# A minibinder against a RelE/ParE family toxin

The target, a type II toxin-antitoxin system RelE/ParE family toxin from Cyclobacteriaceae: MIKSYTVIFNPQVYDDIKDSLAHYRKETKSEILGQRFLKAVRTNIKKLNKNPLNYQIRYRDIRFLEIVPFPHLAHFRVDEENKIVRVEAIIHPVQDPNKWHSKTSL

The starting design, a 70-residue minibinder: MSLSEAERLFRRLKRILEEAFRRNGSWFSSPEEFEENAREFARYIYRRLKRGDRREVEAAMRAFRALHLA

Predicted starting complex, target first:
């Protein structure tokens, strides 16, 4: 039996996407790189419909998917029982102030 | 926001996701994937509108359209 997972975005991911689009627009003064980023998101997220457990756990129950060729990581968790992948964030690992706080907690 | 407003938003989001599914060749893997994402986004929008966060709603809708209808 071939089992496929349902990929669900935490809606806050759309804020992450907005931020990335704004960043690339500012950096390049063009929509081109932002459009390539969106295509990369669509292409890479589809990988999570199959074998999401092949990605190693990085913290708590979160796994990372690379948004190739961009540096962004999709942070996701897997509900095996219900066959759900929840994408919680799509963020640049170096430029996220919240990751800074969690990494320097002492 | 009323239940009827939430239902109208949900139907609008469902149409957007359905069009994205047809136009971009199945980046949603199934009807269930489409429906669950639409439901989650509608709940998010409902909560933001109830709090008066209209700008956040508009920005989220633009990003949603850009990802799914680009």
């Amino acid at each position: 039996m071939i089992k496929s997972y349902t990929v669900i975005f935490n809606p806050q991911v759309y804020d992450d996407i907005k931020d990335s689009l704004a960043h690339y627009r500012k950096e390049t003064k063009s929509e081109i790189l932002g459009q390539r980023f969106l295509k990369a998101v669509r292409t890479n997220i589809k990988k999570l419909n199959k074998n999401p457990l092949n990605y190693q756990i990085r913290y708590r129950d979160i796994r990372f998917l690379e948004i190739v060729p961009f540096p962004h990581l999709a942070h996701f968790r897997v509900d095996e029982e219900n066959k759900i992948v929840r994408v919680e964030a799509i963020i640049h690992p170096v430029q996220d102030p919240n990751k800074w706080h969690s990494k320097t907690s002492l | 926001m009323s239940l009827s407003e939430a239902e109208r938003l949900f139907r609008r989001l469902k149409r957007i996701l359905e069009e994205a599914f047809r136009r971009n060749g199945s980046w949603f893997s199934s009807p269930e994937e489409f429906e669950e994402n639409a439901r989650e986004f509608a709940r998010y929008i409902y909560r933001r509108l109830k709090r008066g966060d209209r700008r956040e709603v508009e920005a989220a809708m633009r990003a949603f359209r850009a990802l799914h209808l680009a």

The site comprises the target's N-terminal loop and strand (K3 to F9), a helix running from P11 to L21, another bearing L38 to N49, and nearby R86. The binder meets it with helices 2 and 3 and the loop preceding helix 2. All structures and outcomes here are computed predictions, with no experiment behind them. Each round is compared with the baseline, the best design so far.

## Around target D15 and L21

Round 1, Y44R in helix 2, comes out far behind in the prediction. The tyrosine rests on target P11 and hydrogen-bonds to D15. Arginine keeps P11, forms a salt bridge with D15 and bonds to Q12, but the pose shifts and binder S29 and E33 lose hydrogen bonds. The rigid ring may seat the helix better than a flexible charge does.

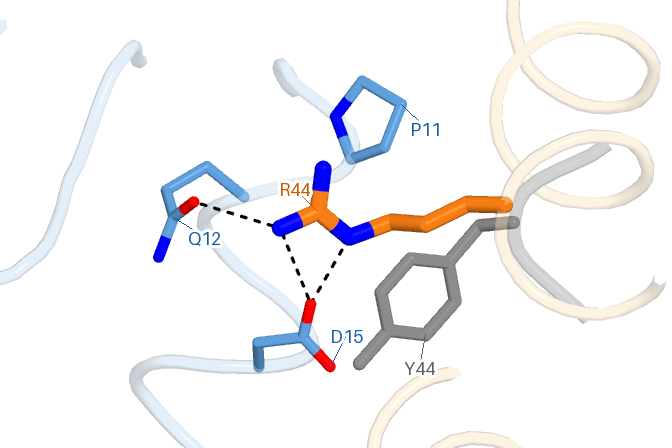
Y44R beside target P11, Q12 and D15, with the old side chain gray, the new one orange and target residues blue. Throughout, dashed lines are the polar contacts of just the one model drawn; the text follows the consensus of the predictions, so the two can differ.

In round 2, A66R in helix 3 finishes about level. Alanine only grazes the target, whereas arginine lies against its L21 and L38 and pairs with E31. It also approaches target R25, whose like charge may cancel the benefit.

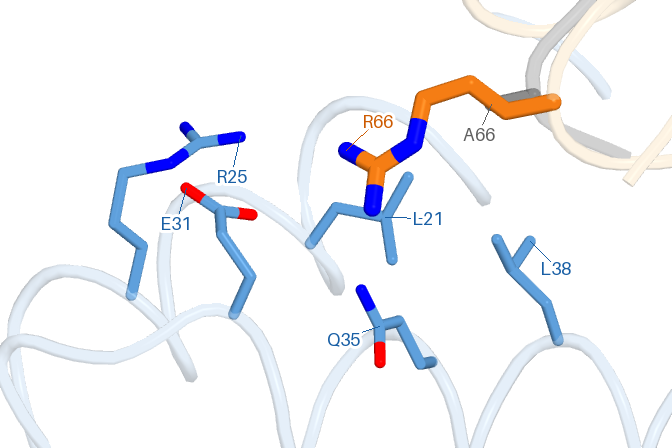
A66R with target L21, R25, E31 and L38.

R48D, in round 3, falls far behind. This helix 2 arginine merely brushes target Q12, and aspartate makes no lasting contact, so direct contacts explain little. The arginine can reach target D15, however, as it does in round 2, and an acid here may be repelled.

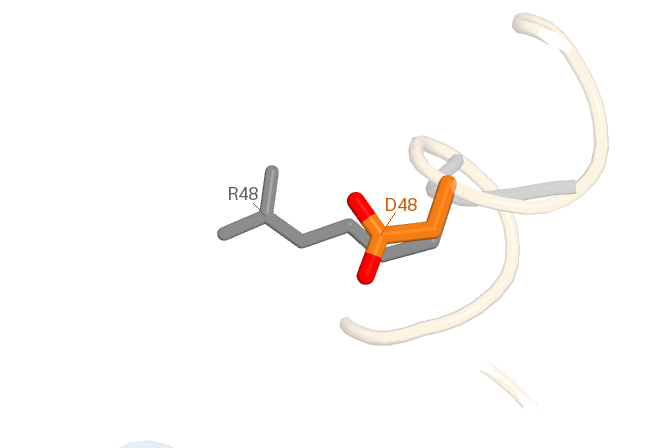
R48D, with no target residue close enough to be drawn.

Round 4 tries A66Q, and the prediction hardly moves. Position 66 gains a backbone hydrogen bond to target R42, and binder R48 pairs with D15. Neither longer side chain offers an advantage over alanine.

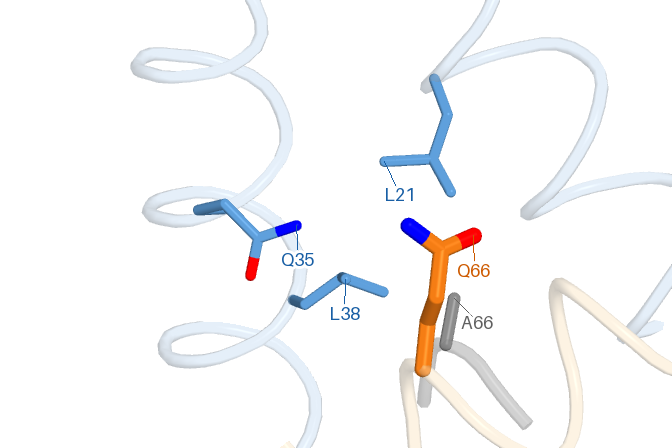
A66Q near target L21, Q35 and L38.

## The N-terminal strand

E36Q in helix 2 leaves round 5 even with the baseline. Glutamate and glutamine both lean on target I8, so the charge appears unimportant.

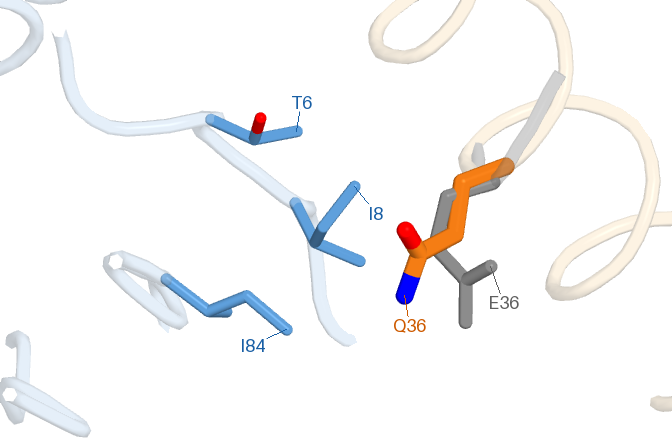
E36Q beside target T6, I8 and I84.

With S29K, round 6 comes out ahead and sets a new baseline. The loop serine hydrogen-bonds to target N49, while lysine lies along Y5 and T6 instead. Binder W27 gains contact with target V7 and a backbone bond to N49, and binder E33 trades its bonds to V7 and N49 for one to T6. The long side chain seems to help settle the loop along the strand.

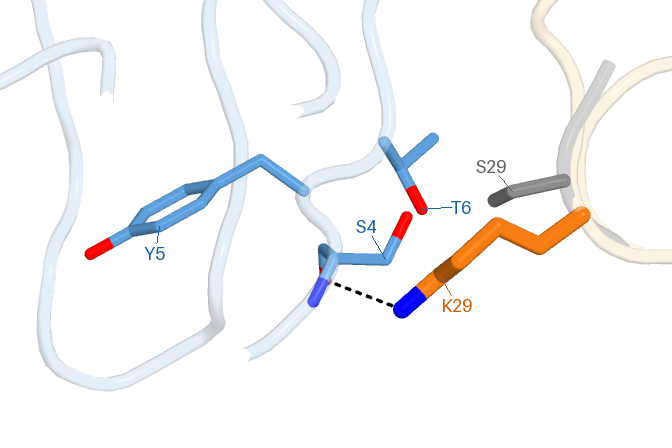
S29K with target S4, Y5 and T6.

Round 7 adds E33H in helix 2, which also comes out ahead and is kept. Histidine still touches target T6 but lacks glutamate's hydrogen bond to it, while binder K29 now reaches target K3. The contacts give no clear reason for the gain.

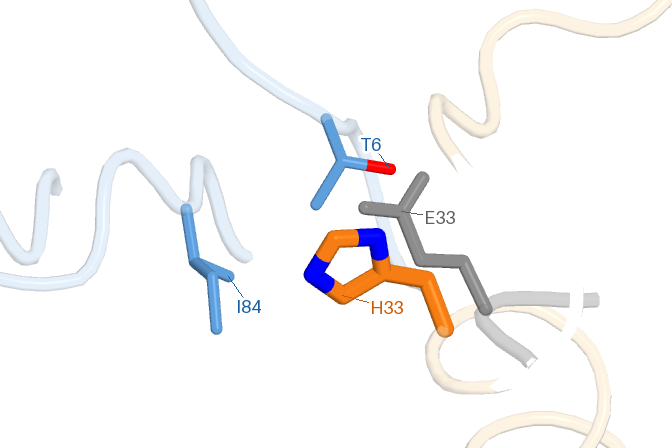
E33H near target T6 and I84.

K29D/N37G/F41M puts round 8 far behind. Aspartate gives up lysine's extended contact with target K3 to T6. In helix 2, glycine loses asparagine's hydrogen bonds to the target's F9 backbone and Y14, and may loosen the helix. Methionine retains phenylalanine's contacts with target P11 and Y14. The first two mutations are the likelier causes, though neither is tested alone.

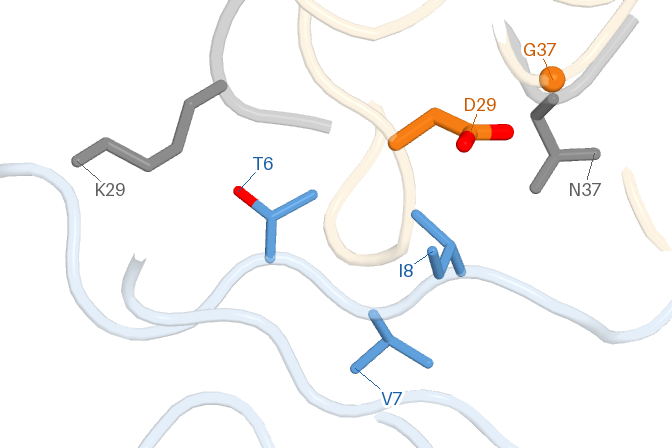
K29D/N37G with target T6, V7 and I8.

## The Y14 helix and the adjoining strand

Round 9, A60L in helix 3, ends level and is not adopted. Leucine rests against target Y14, D15 and K18, which alanine scarcely reaches. Binder E56 now sits near the like-charged target D15, possibly offsetting the added packing.

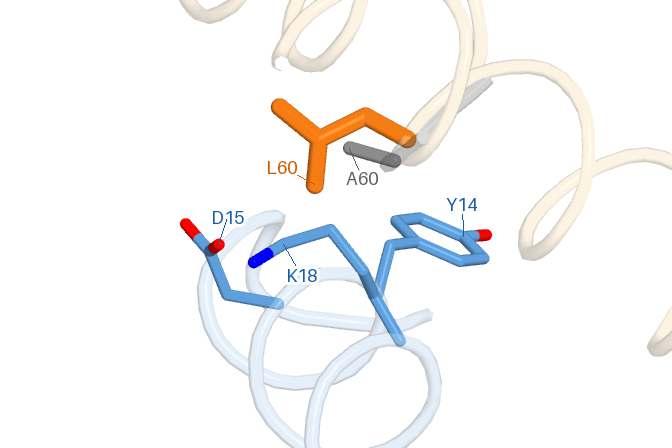
A60L against target Y14, D15 and K18.

In round 10, N37F/E56R/A59G lands far behind. Phenylalanine touches target Y14 but cannot make asparagine's side-chain hydrogen bonds. In helix 3, arginine exchanges a salt bridge to target K18 for one to D15, leaving it near K18's positive charge, and glycine nearly loses touch with K18. Binder W27 also loses its backbone pairing with target V7. No single mutation can be blamed.

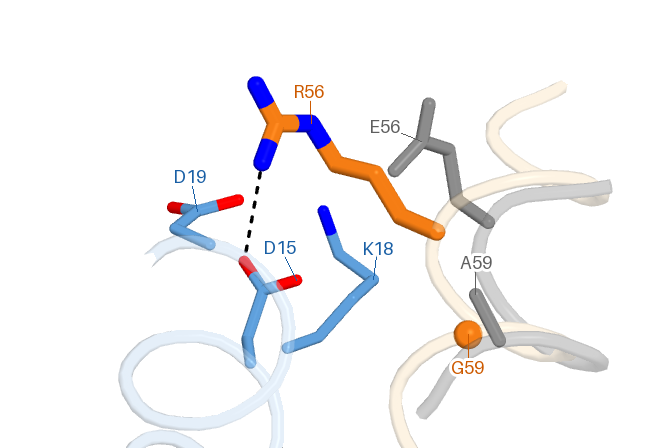
E56R/A59G near target D15, K18 and D19.

The reversion K29S comes out behind in round 11. Serine pairs through its backbone with target V7, but lysine's contacts with K3 to T6 disappear, as does binder W27's pairing with V7. This supports the idea that lysine holds the loop in a favorable register.

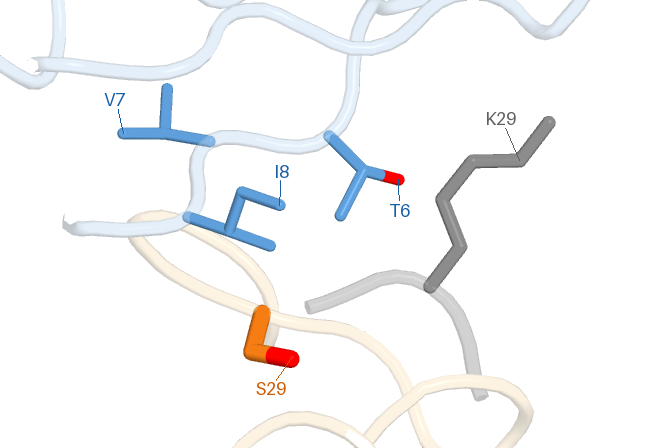
K29S beside target T6, V7 and I8.

Round 12, F64W in helix 3, drops far behind. Both rings lie against target Y14, so the contacts do not account for the loss. The larger indole may fit poorly between the binder's helices and that tyrosine.

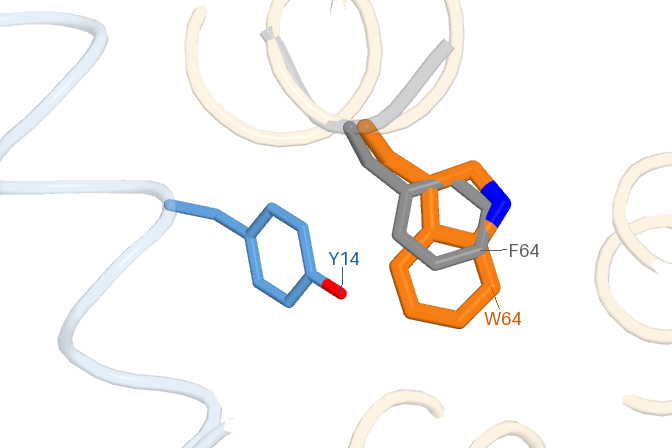
F64W beside target Y14.

## The hydrophobic patch at F9 and its surroundings

W27Q leaves round 13 far behind in the prediction. The loop tryptophan covers target V7, F9, R42 and I45, whereas glutamine keeps only V7. Backbone pairing with V7 survives, suggesting that it cannot make up for leaving the nonpolar patch uncovered.

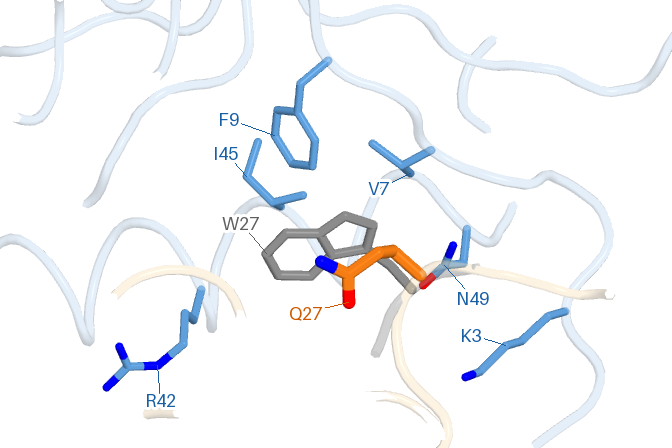
W27Q with target V7, F9, R42, I45 and N49.

Round 14 combines E40D/A59F/F64L and comes out far behind. In the baseline, binder E40 touches target P11 and forms a salt bridge with R86, A59 meets target K18, and F64 meets target Y14. The variant cannot be placed reliably, so its contacts are unknown. A shortened acid, added bulk at 59 or the lost ring at 64 could each contribute.

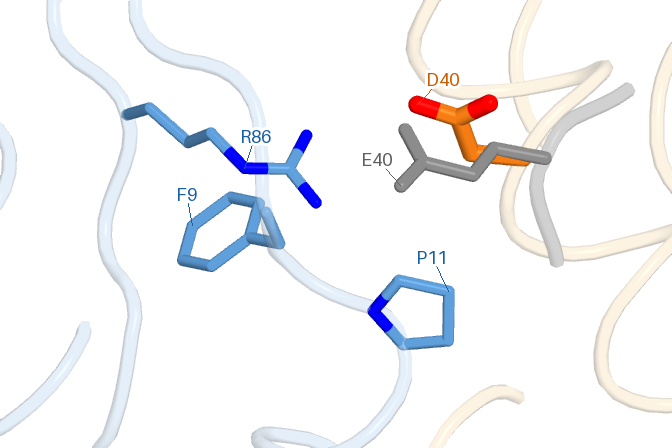
E40D, laid onto the earlier design's pose, with target F9, P11 and R86.

In round 15, W27F/A60L/L67F comes out ahead and becomes the baseline. F27 preserves tryptophan's contacts and adds target K46, while L60 again meets Y14, D15 and K18. In helix 3, F67 keeps leucine's contacts with target F9, I17 and V41, gives up Y14, and adds L38 and R42, including a backbone hydrogen bond to R42. Since A60L alone is neutral, the gain probably involves one or both phenylalanines, which flank target F9.

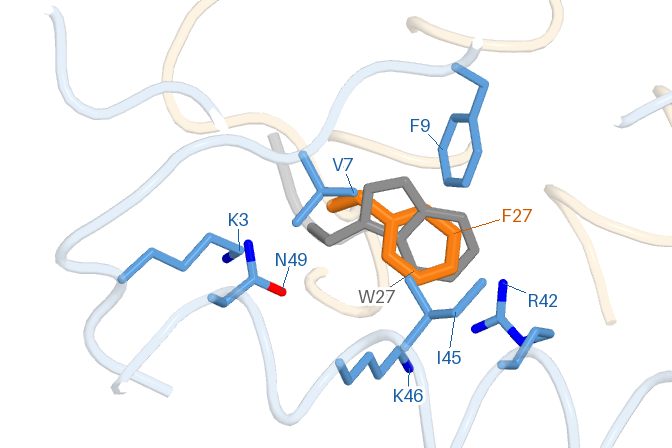
W27F with target V7, F9, R42, I45 and K46.

F41S makes little difference in round 16 and is not kept. Serine still touches target P11 but loses Y14. The ring may be dispensable because binder L60, F64 and H68 also cover that tyrosine.

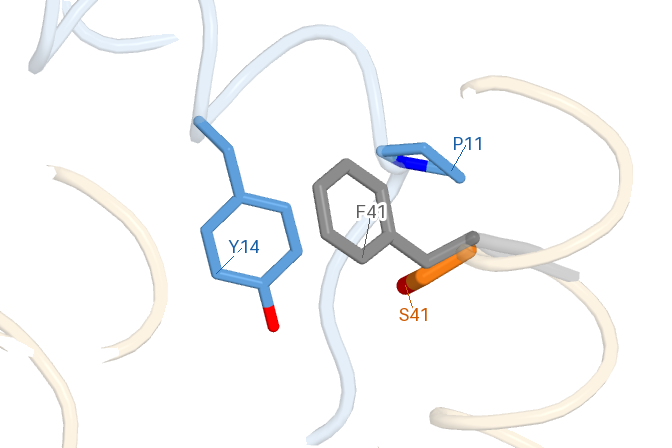
F41S near target P11 and Y14.

Round 17, F27Q, finishes far behind. Glutamine retains the backbone bond to target N49 but loses the pairing with V7 and the packing against V7, F9, R42, I45 and K46. As in round 13, a polar amide seems a poor substitute for a ring on this surface.

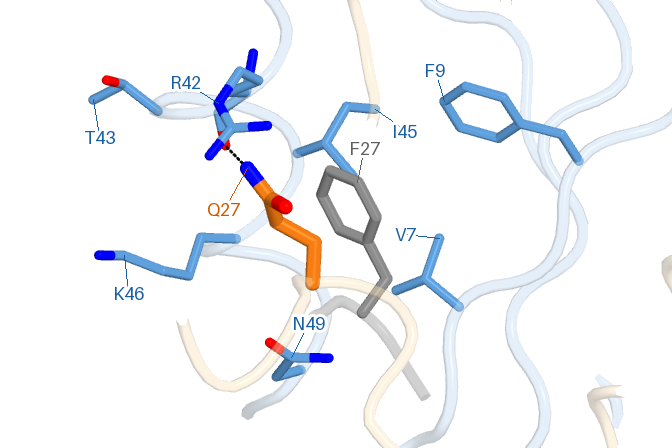
F27Q with target V7, F9, R42, I45 and K46.

## The whole interface

The best design is the one from round 15, carrying W27F/S29K/E33H/A60L/L67F. It comes out far ahead of the start, with a confidently predicted interface.

Its sequence: MSLSEAERLFRRLKRILEEAFRRNGSFFKSPEHFEENAREFARYIYRRLKRGDRREVEALMRAFRAFHLA

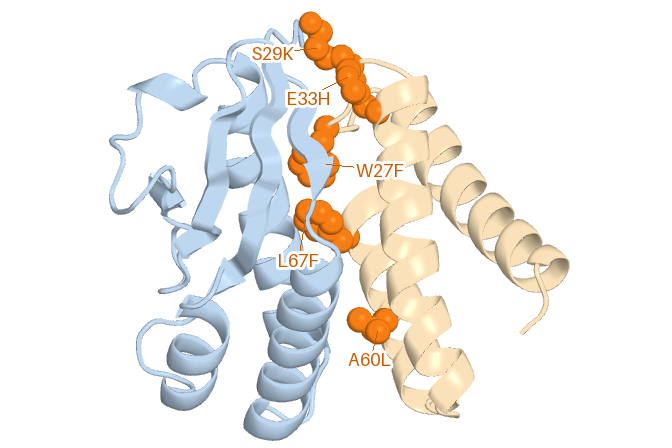
The final complex, with the target pale blue, the binder pale orange and side chains that differ from the start as orange spheres.

The predictions favor a binder that covers the nonpolar surface around target F9. Binder position 27 needs an aromatic ring over target V7, F9 and I45, and position 67 suits a large hydrophobic residue, phenylalanine in the best design, against target I17, L38 and V41. Along the target's N-terminal segment, lysine at 29 is preferred to serine, and histidine at 33 to glutamate.

Beside the target's Y14 helix, the predictions favor keeping binder Y44 at P11 and D15, R48 near D15, and F64 against Y14. Binder N37, bonded to the target's F9 backbone, and E40, paired with target R86, also look worth keeping, although they are changed only in combinations. Positions 36, 41, 60 and 66 tolerate the substitutions tried singly. The mutations to avoid are glutamine at 27, arginine at 44, aspartate at 48 and tryptophan at 64, and an added salt bridge or extra packing does not by itself ensure stronger predicted binding.